Changing a minibinder against a DUF2769 domain-containing protein

The target is a DUF2769 domain-containing protein from Methanomicrobiales.

Target sequence: MDKFEQFAQDLMQMPLAARIDALKAERAKCICMNCPTYTKCAENFDQGFFCFTGMSIICIDHEVECLCPKCPVPQDTGLKHTAFYCTRGNEKERRYDQSLAGKEK

Starting binder sequence: PSLEEVAERVARLAEEKGERRLMRRLYRFLVFNFLPDEDIDEFMKHSENPNEKHLLRLFRRIIKIGSEEEKREFRKYLEIVLEHLESQ

The two are predicted to dock like this:
Amino acid sequence: MDKFEQFAQDLMQMPLAARIDALKAERAKCICMNCPTYTKCAENFDQGFFCFTGMSIICIDHEVECLCPKCPVPQDTGLKHTAFYCTRGNEKERRYDQSLAGKEK
Amino acid sequence: PSLEEVAERVARLAEEKGERRLMRRLYRFLVFNFLPDEDIDEFMKHSENPNEKHLLRLFRRIIKIGSEEEKREFRKYLEIVLEHLESQ
Repeated sequence: MDKFEQFAQDLMQMPLAARIDALKAERAKCICMNCPTYTKCAENFDQGFFCFTGMSIICIDHEVECLCPKCPVPQDTGLKHTAFYCTRGNEKERRYDQSLAGKEK
Repeated sequence: PSLEEVAERVARLAEEKGERRLMRRLYRFLVFNFLPDEDIDEFMKHSENPNEKHLLRLFRRIIKIGSEEEKREFRKYLEIVLEHLESQ
């Protein structure tokens, strides 16, 4: 079990109020709104924190430059997929896809 | 309109307009944000090319299991998508 898996497990065992507070604390560190790939559409819908919330469904569909390597959130939470969550999916989705690639179906 | 009516309109319009990329992105987004872990494998069987029926089944599952707060968040995403679909 790596750092992210432990973090996610700990969140799910918290009361809802504590879980919301923990995620707000990490979101406060988010720098997605400063990223060249971020759009006015995403700003208008208050989108961000894509490493946890997942890809922007309609607002961000082109990759320009990614600031995730400079963002504290991946280090704090142990994320492995350190770029372009906004267009490629959150950490959980990308781990799911990775696990399927290693399994025979 | 009810949450169910918004959901049905999103699925119908996306199918009618042939919005395959949007449907895939929406479907996968919702699976990983609104479904419990035990549901993920079942719903991901249709995740590469979901049709209108797949979307509706997913939407109805989210509505059935969701708290009031979760349903409110779900509605917000559906309304964003609906606005996009209606604007062409």

All structures and binding effects described here are computed predictions, not measurements.

Design 1. Ile80, in the binder's fifth helix, rests against the target's Phe45 and Ile58. What is your verdict on Ile80→Phe: a help, a hindrance, or neither for predicted binding?

Prediction: Neither, really. The ring keeps both partners and also reaches target Cys59, so extra bulk seems tolerated but unrewarded. The starting binder remains the parent sequence, the best so far and the basis for the next design.

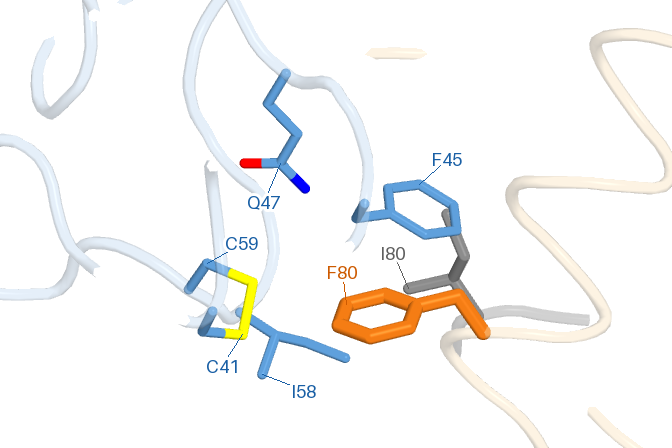
Ile80→Phe, with the old side chain in gray, the new one in orange, and target residues including Phe45, Ile58 and Cys59 in blue. Throughout, dashed lines are the polar contacts of just the one model drawn; the description keeps to bonds found in a majority of the models.

Design 2. Arg25, in the binder's second helix, lies against target Met55 and hydrogen-bonds to the target backbone at Ser56 and Ile60. Ile40, in the binder's third helix, touches target Tyr96. Does Arg25→Thr/Ile40→Trp weaken or strengthen the modelled grip?

Prediction: Weakens it, so the parent sequence stays. Thr25 keeps target Met55 but loses the hydrogen bonds, while Trp40 meets target Lys92 and Tyr96. Binder Leu26, Phe29 and Phe32 also give up some packing. Threonine may be too short or tryptophan too bulky; the pairing leaves the blame unassigned.

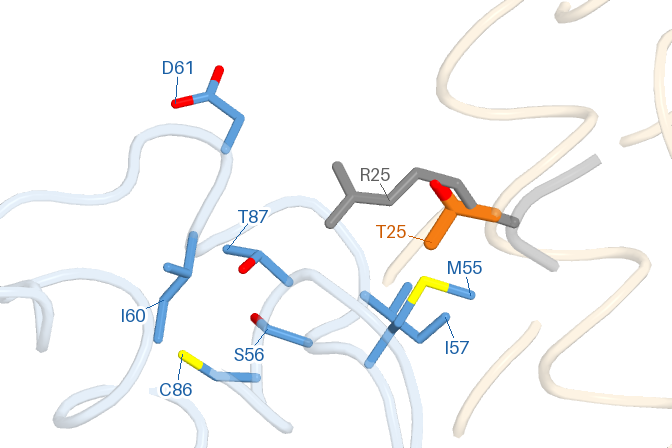
Arg25→Thr beside target Met55, Ser56, Ile60 and Asp61.

Design 3. Phe32, in the binder's second helix, sits against target Lys92, Glu93 and Tyr96, while Glu83 in its fifth only grazes target Phe45. Say whether Phe32→Tyr/Glu83→Arg raises predicted binding.

Prediction: It doesn't; it lowers it sharply, and both changes are dropped. Arg83 leans on target Phe45, and Tyr32 hydrogen-bonds to target Asp97 and, through backbone, Lys92. However, binder Arg28 loses its salt bridge to target Glu93, and binder Asn33 switches from the target's Thr53 backbone to its Asn90. These disturbed neighbours may explain part of the loss.

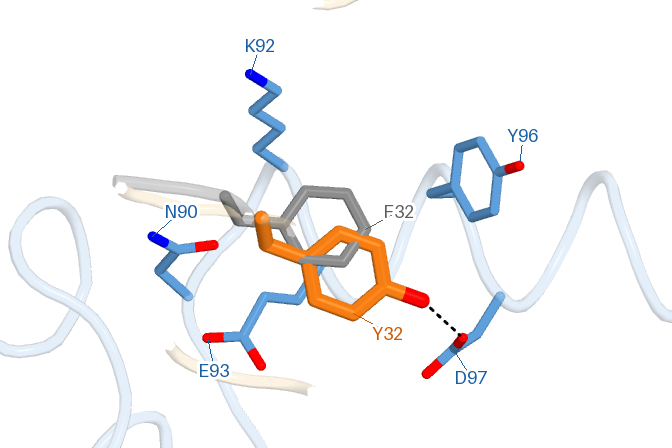
Phe32→Tyr among target Lys92, Glu93, Tyr96 and Asp97.

Design 4. Binder Ile80 contacts target Phe45 and Ile58. How would you classify the effect of Ile80→Leu on computed affinity: enhancing, neutral, or detrimental?

Prediction: Neutral. Leucine touches the same target residues, and its matching size and hydrophobicity probably make it an equivalent filler. The parent sequence keeps isoleucine.

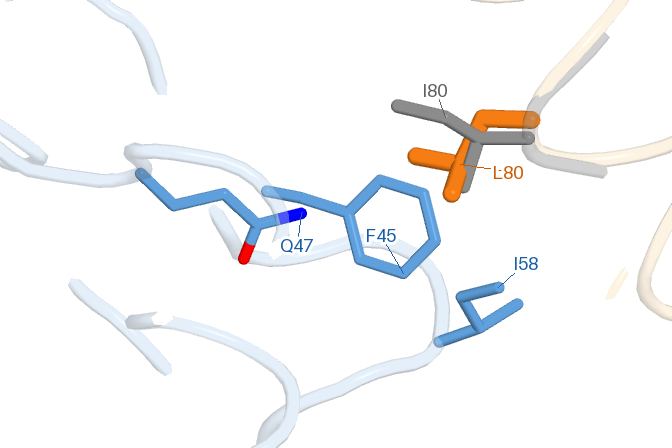
Ile80→Leu near target Phe45, Gln47 and Ile58.

Design 5. Binder Arg25 touches target Met55 and bonds to the target backbone at Ser56 and Ile60. Does Arg25→Phe undermine what the parent sequence is predicted to do well?

Prediction: Yes, it undermines it, and arginine stays. The ring lies along target Met55, Ser56 and Ile57 without hydrogen bonds. Binder Leu26 loses target Ile57, and binder Phe29 loses target Gly54. This loop, with exposed backbone and an acidic residue nearby, likely prefers a flexible, positive side chain to a rigid ring.

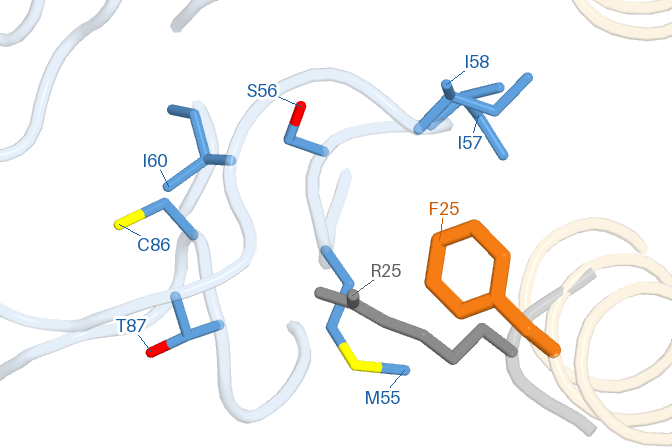
Arg25→Phe alongside target Met55, Ser56, Ile57 and Ile60.

Design 6. Phe29, in the binder's second helix, covers target Gly54 and Ile57. Would you expect Phe29→Trp to be a help, a hindrance, or neither?

Prediction: Neither, really, and the parent sequence stands. Trp29 keeps those contacts and hydrogen-bonds to the target's Thr53 backbone, while binder Arg25 gains a bond to the target's Ile57 backbone. Binder Ile80 loses target Ile58, however, so gains and losses may cancel.

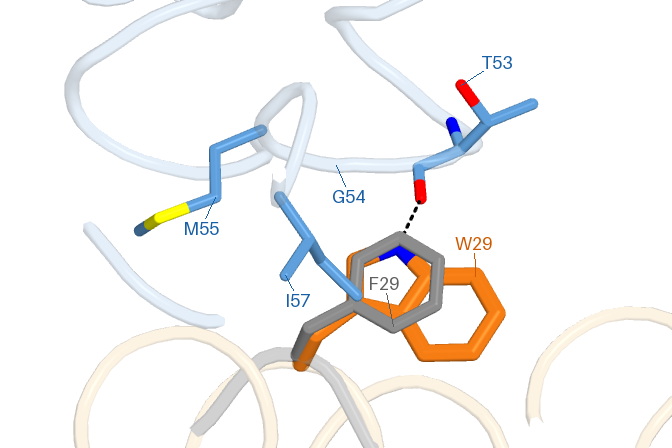
Phe29→Trp with target Thr53, Gly54, Met55 and Ile57.

Design 7. Binder Ile80 sits on the hydrophobic patch formed by target Phe45 and Ile58. Could you advise whether Ile80→Met weakens or strengthens the predicted grip?

Prediction: Strengthens it, and this becomes the parent sequence. Met80 holds both partners and adds target Ile57, while binder Glu83 settles against target Phe45. Methionine's flexible, unbranched chain plausibly reaches a part of the patch that isoleucine, leucine and phenylalanine miss.

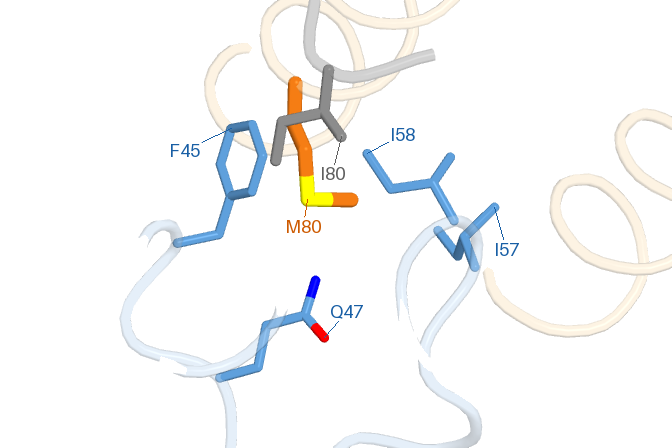
Ile80→Met beside target Phe45, Ile57 and Ile58.

Design 8. Binder Phe32 lies on the target helix bearing Lys92, Glu93 and Tyr96. Say whether Phe32→Tyr alone raises computed binding.

Prediction: It doesn't; it lowers it, so phenylalanine stays. Tyr32 again bonds to target Asp97. Again binder Arg28 loses target Glu93, and binder Asn33 leaves the target's Thr53 backbone, now for target Asn90 and Glu93. The added hydroxyl thus appears sufficient to rearrange the neighbours, and the new hydrogen bonds seem not to repay the cost.

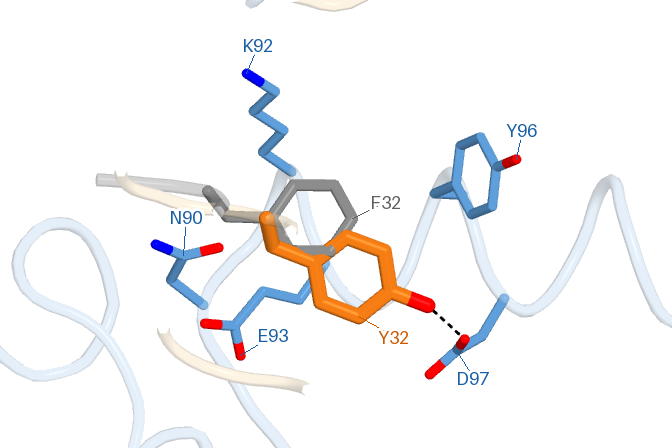
Phe32→Tyr with target Asn90, Lys92, Glu93, Tyr96 and Asp97.

Design 9. Arg28, in the binder's second helix, forms salt bridges with target Glu93 and Asp97. Is Arg28→Asn enhancing, neutral, or detrimental for modelled affinity?

Prediction: Detrimental, and it is discarded. Asn28 scarcely reaches target Glu93, the salt bridges vanish, and binder Glu83 slips off target Phe45. The acidic pair probably needs the length and positive charge that asparagine lacks.

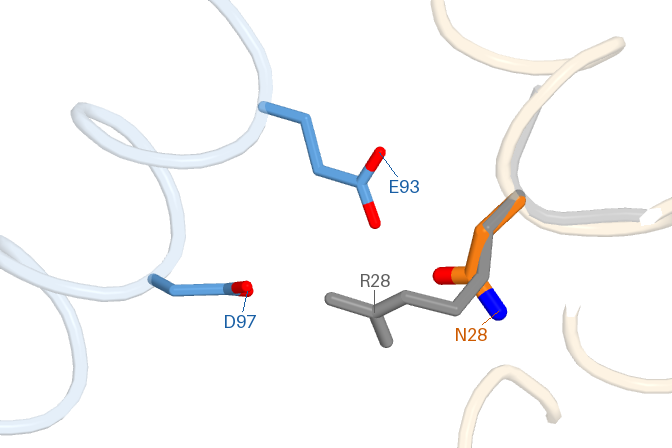
Arg28→Asn opposite target Glu93 and Asp97.

Design 10. In the current parent sequence, Arg25 touches target Met55 and Ile57, bonds to the target backbone at Ser56 and Ile60, and forms a salt bridge with target Asp61. Does Arg25→Lys undermine predicted binding?

Prediction: No, it keeps pace, though arginine is retained. Lys25 preserves the packing but neither the hydrogen bonds nor the salt bridge. Those bonds therefore look dispensable, and what lysine offers over threonine or phenylalanine may be a long, flexible, positively charged chain.

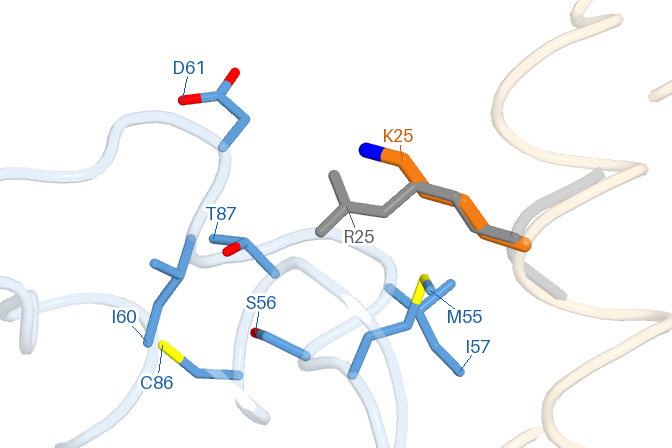
Arg25→Lys near target Met55, Ser56, Ile57, Ile60 and Asp61.

Design 11. Asp41, in the binder's third helix, hydrogen-bonds to target Tyr96, and His84 in its fifth touches target Ile58. What is your verdict on Asp41→Leu/His84→Val for predicted binding: a help, a hindrance, or neither?

Prediction: A hindrance, so neither change is kept. Leu41 only brushes target Tyr96, Val84 still meets target Ile58, and binder Glu83 loses target Phe45. The missing hydrogen bond is a plausible cause, but the valine could also contribute.

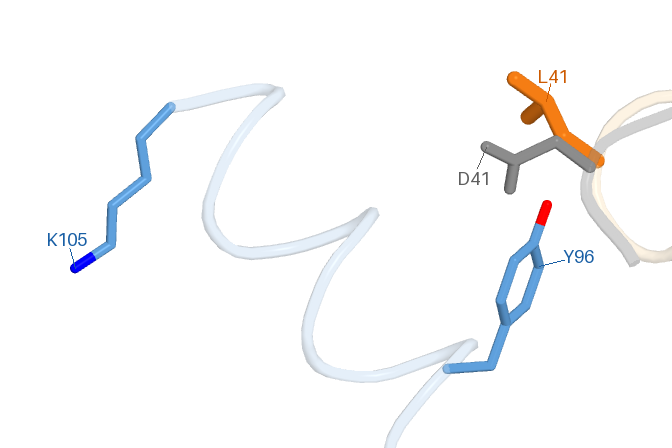
Asp41→Leu with target Tyr96 and Lys105.

Design 12. Binder Phe32 presses against target Lys92, Glu93 and Tyr96, whereas Leu35, in a binder loop, has no lasting contact with the target. Does Phe32→Ile/Leu35→His weaken or strengthen the expected grip?

Prediction: Weakens it greatly, leaving the parent sequence in place. Ile32 reaches the same partners, and His35 stays off the target. Yet binder Arg25 and Asn33 lose their bonds to the target backbone at Ile60 and Thr53 respectively, and binder Arg28 packs less against target Glu93. A branched chain may seat the helix differently from a flat ring, although the loop change may matter too.

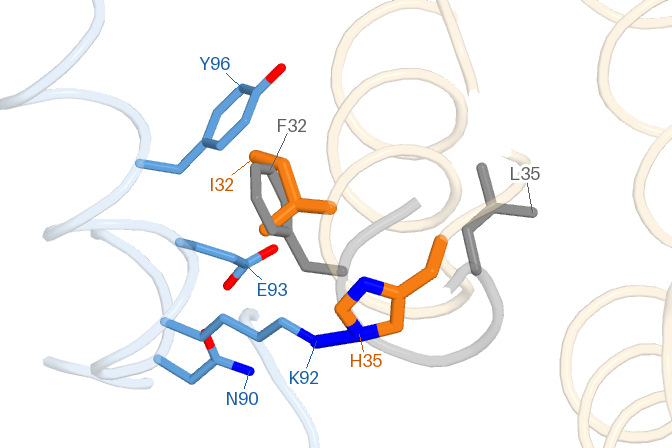
Phe32→Ile/Leu35→His with target Asn90, Lys92, Glu93 and Tyr96.

Design 13. Leu22, in the binder's second helix, contacts target Ile57, which Tyr77 in the binder's fifth helix only skims. Say whether Leu22→Ile/Tyr77→Ile raises predicted binding.

Prediction: It does, and both changes enter the parent sequence. Ile22 now rests on target Ile58, while Ile77 still only skims target Ile57. A better hydrophobic fit is possible, but the contacts do not clearly explain the gain or show which change supplies it.

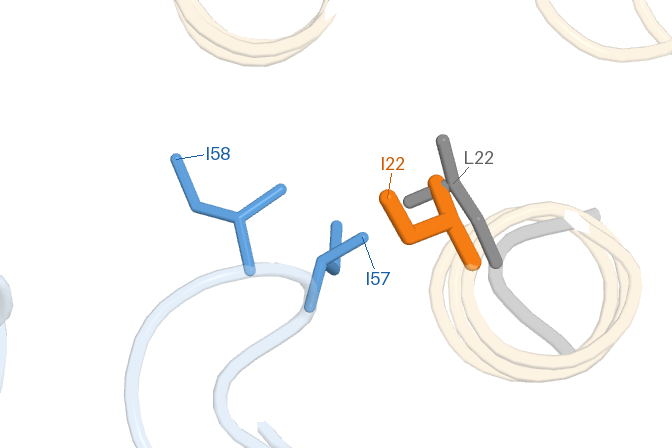
Leu22→Ile next to target Ile57 and Ile58.

Design 14. Binder Phe32 spans target Lys92, Glu93 and Tyr96, and binder Glu83 leans on target Phe45. Classify Phe32→Asn/Glu83→Lys for computed affinity: enhancing, neutral, or detrimental?

Prediction: Strongly detrimental, and both are dropped. Lys83 still touches target Phae45. Asn32 keeps target Glu93 and makes a backbone hydrogen bond with target Lys92, but loses target Tyr96. Binder Asn33 again trades the target's Thr53 for its Asn90. A small polar residue probably cannot replace the ring's surface, though the charge reversal at binder position 83 may share the blame.

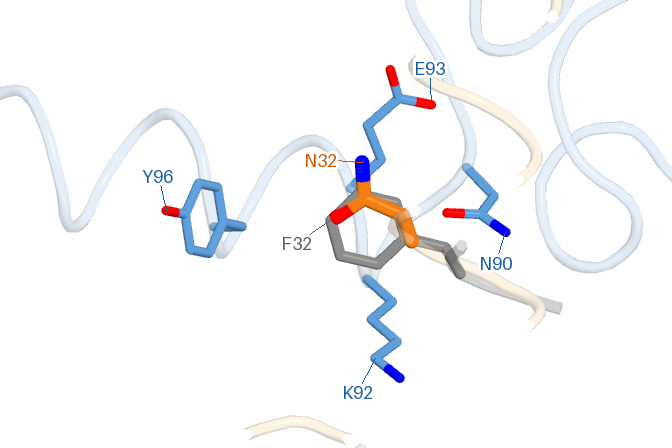
Phe32→Asn among target Asn90, Lys92, Glu93 and Tyr96.

Design 15. Binder Phe29 now lies over target Thr53, Gly54 and Ile57. Does Phe29→Val undermine the parent sequence's modelled hold on the target?

Prediction: No, it builds on it, and valine is carried forward. Val29 touches target Gly54, Met55 and Ile57, and binder Arg28 also gains target Met55, although binder Arg25 loses its salt bridge to target Asp61. Since tryptophan brings no benefit here, the loop seems to tolerate large rings but fit more snugly against a compact hydrophobic group.

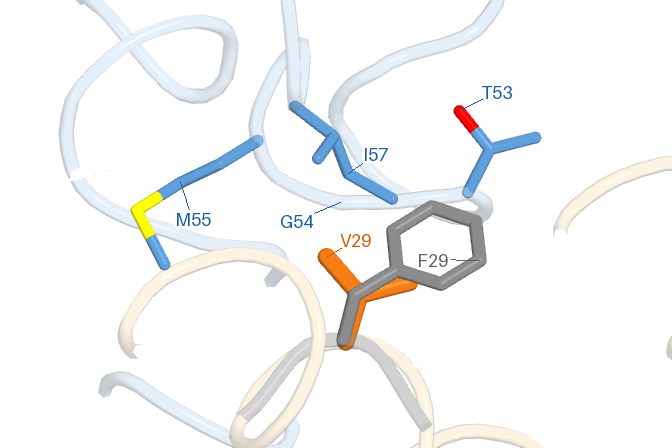
Phe29→Val beside target Thr53, Gly54, Met55 and Ile57.

Design 16. Binder Met80 nestles among target Phe45, Ile57 and Ile58. Is Met80→Arg a help, a hindrance, or neither for predicted binding?

Prediction: A hindrance, so methionine stays. Arg80 retains only target Phe45. Binder Val81 picks up target Ile57, but binder Arg21 loses its bond to the target's Asp61 backbone. Length and flexibility appear insufficient when the chain brings a charge to this hydrophobic patch.

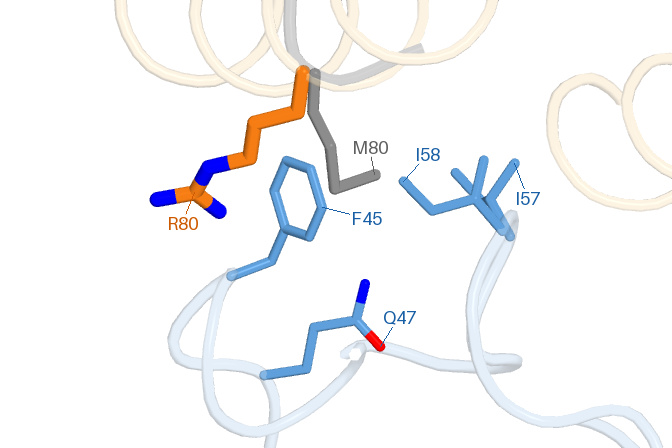
Met80→Arg near target Phe45, Ile57 and Ile58.

The best overall is design 15, which carries Leu22→Ile/Phe29→Val/Tyr77→Ile/Ile80→Met. It is predicted to bind far better than the starting sequence, and its interface is modelled with confidence.

Final binder sequence: PSLEEVAERVARLAEEKGERRIMRRLYRVLVFNFLPDEDIDEFMKHSENPNEKHLLRLFRRIIKIGSEEEKREFRKILEMVLEHLESQ

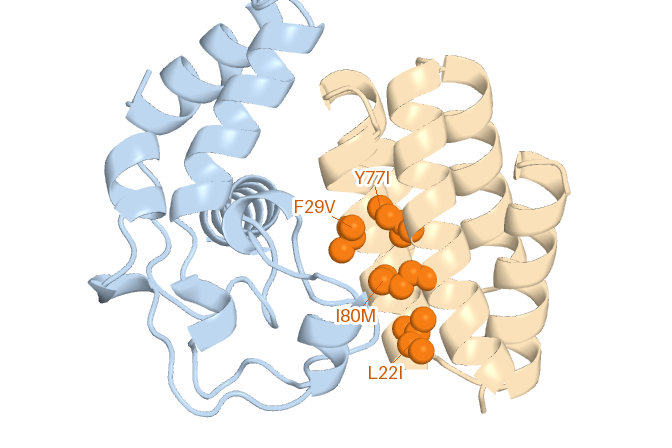
The final complex, with the target in pale blue, the binder in pale orange, and side chains that differ from the start as orange spheres.

The predictions favor a binder that engages two regions of this target. The first is the target's loop from Gly54 to Asp61, together with its Phe45. Here shape seems to count for more than bulk: compact valine at binder position 29, flexible methionine at 80, and isoleucines at 22 and 77, which are supported only as a pair. Binder position 25 suits a long, positive side chain, either arginine or lysine.

The second is the target's helix from Lys92 to Asp97. It favors binder Arg28 opposite its acidic residues and binder Phe32 against its surface, with binder Asn33 left bonded to the target's Thr53 backbone. In the final model, binder Asp37 also pairs with target Lys92, while binder Ile40, Asp41 and Met44 gather around target Tyr96.

In the binder, the predictions argue against phenylalanine at 25, a short neutral residue at 28, arginine at 80, and even an added hydroxyl at 32. Every design that replaces Phe32 fares worse, and extra hydrogen bonds alone do not guarantee better predicted binding.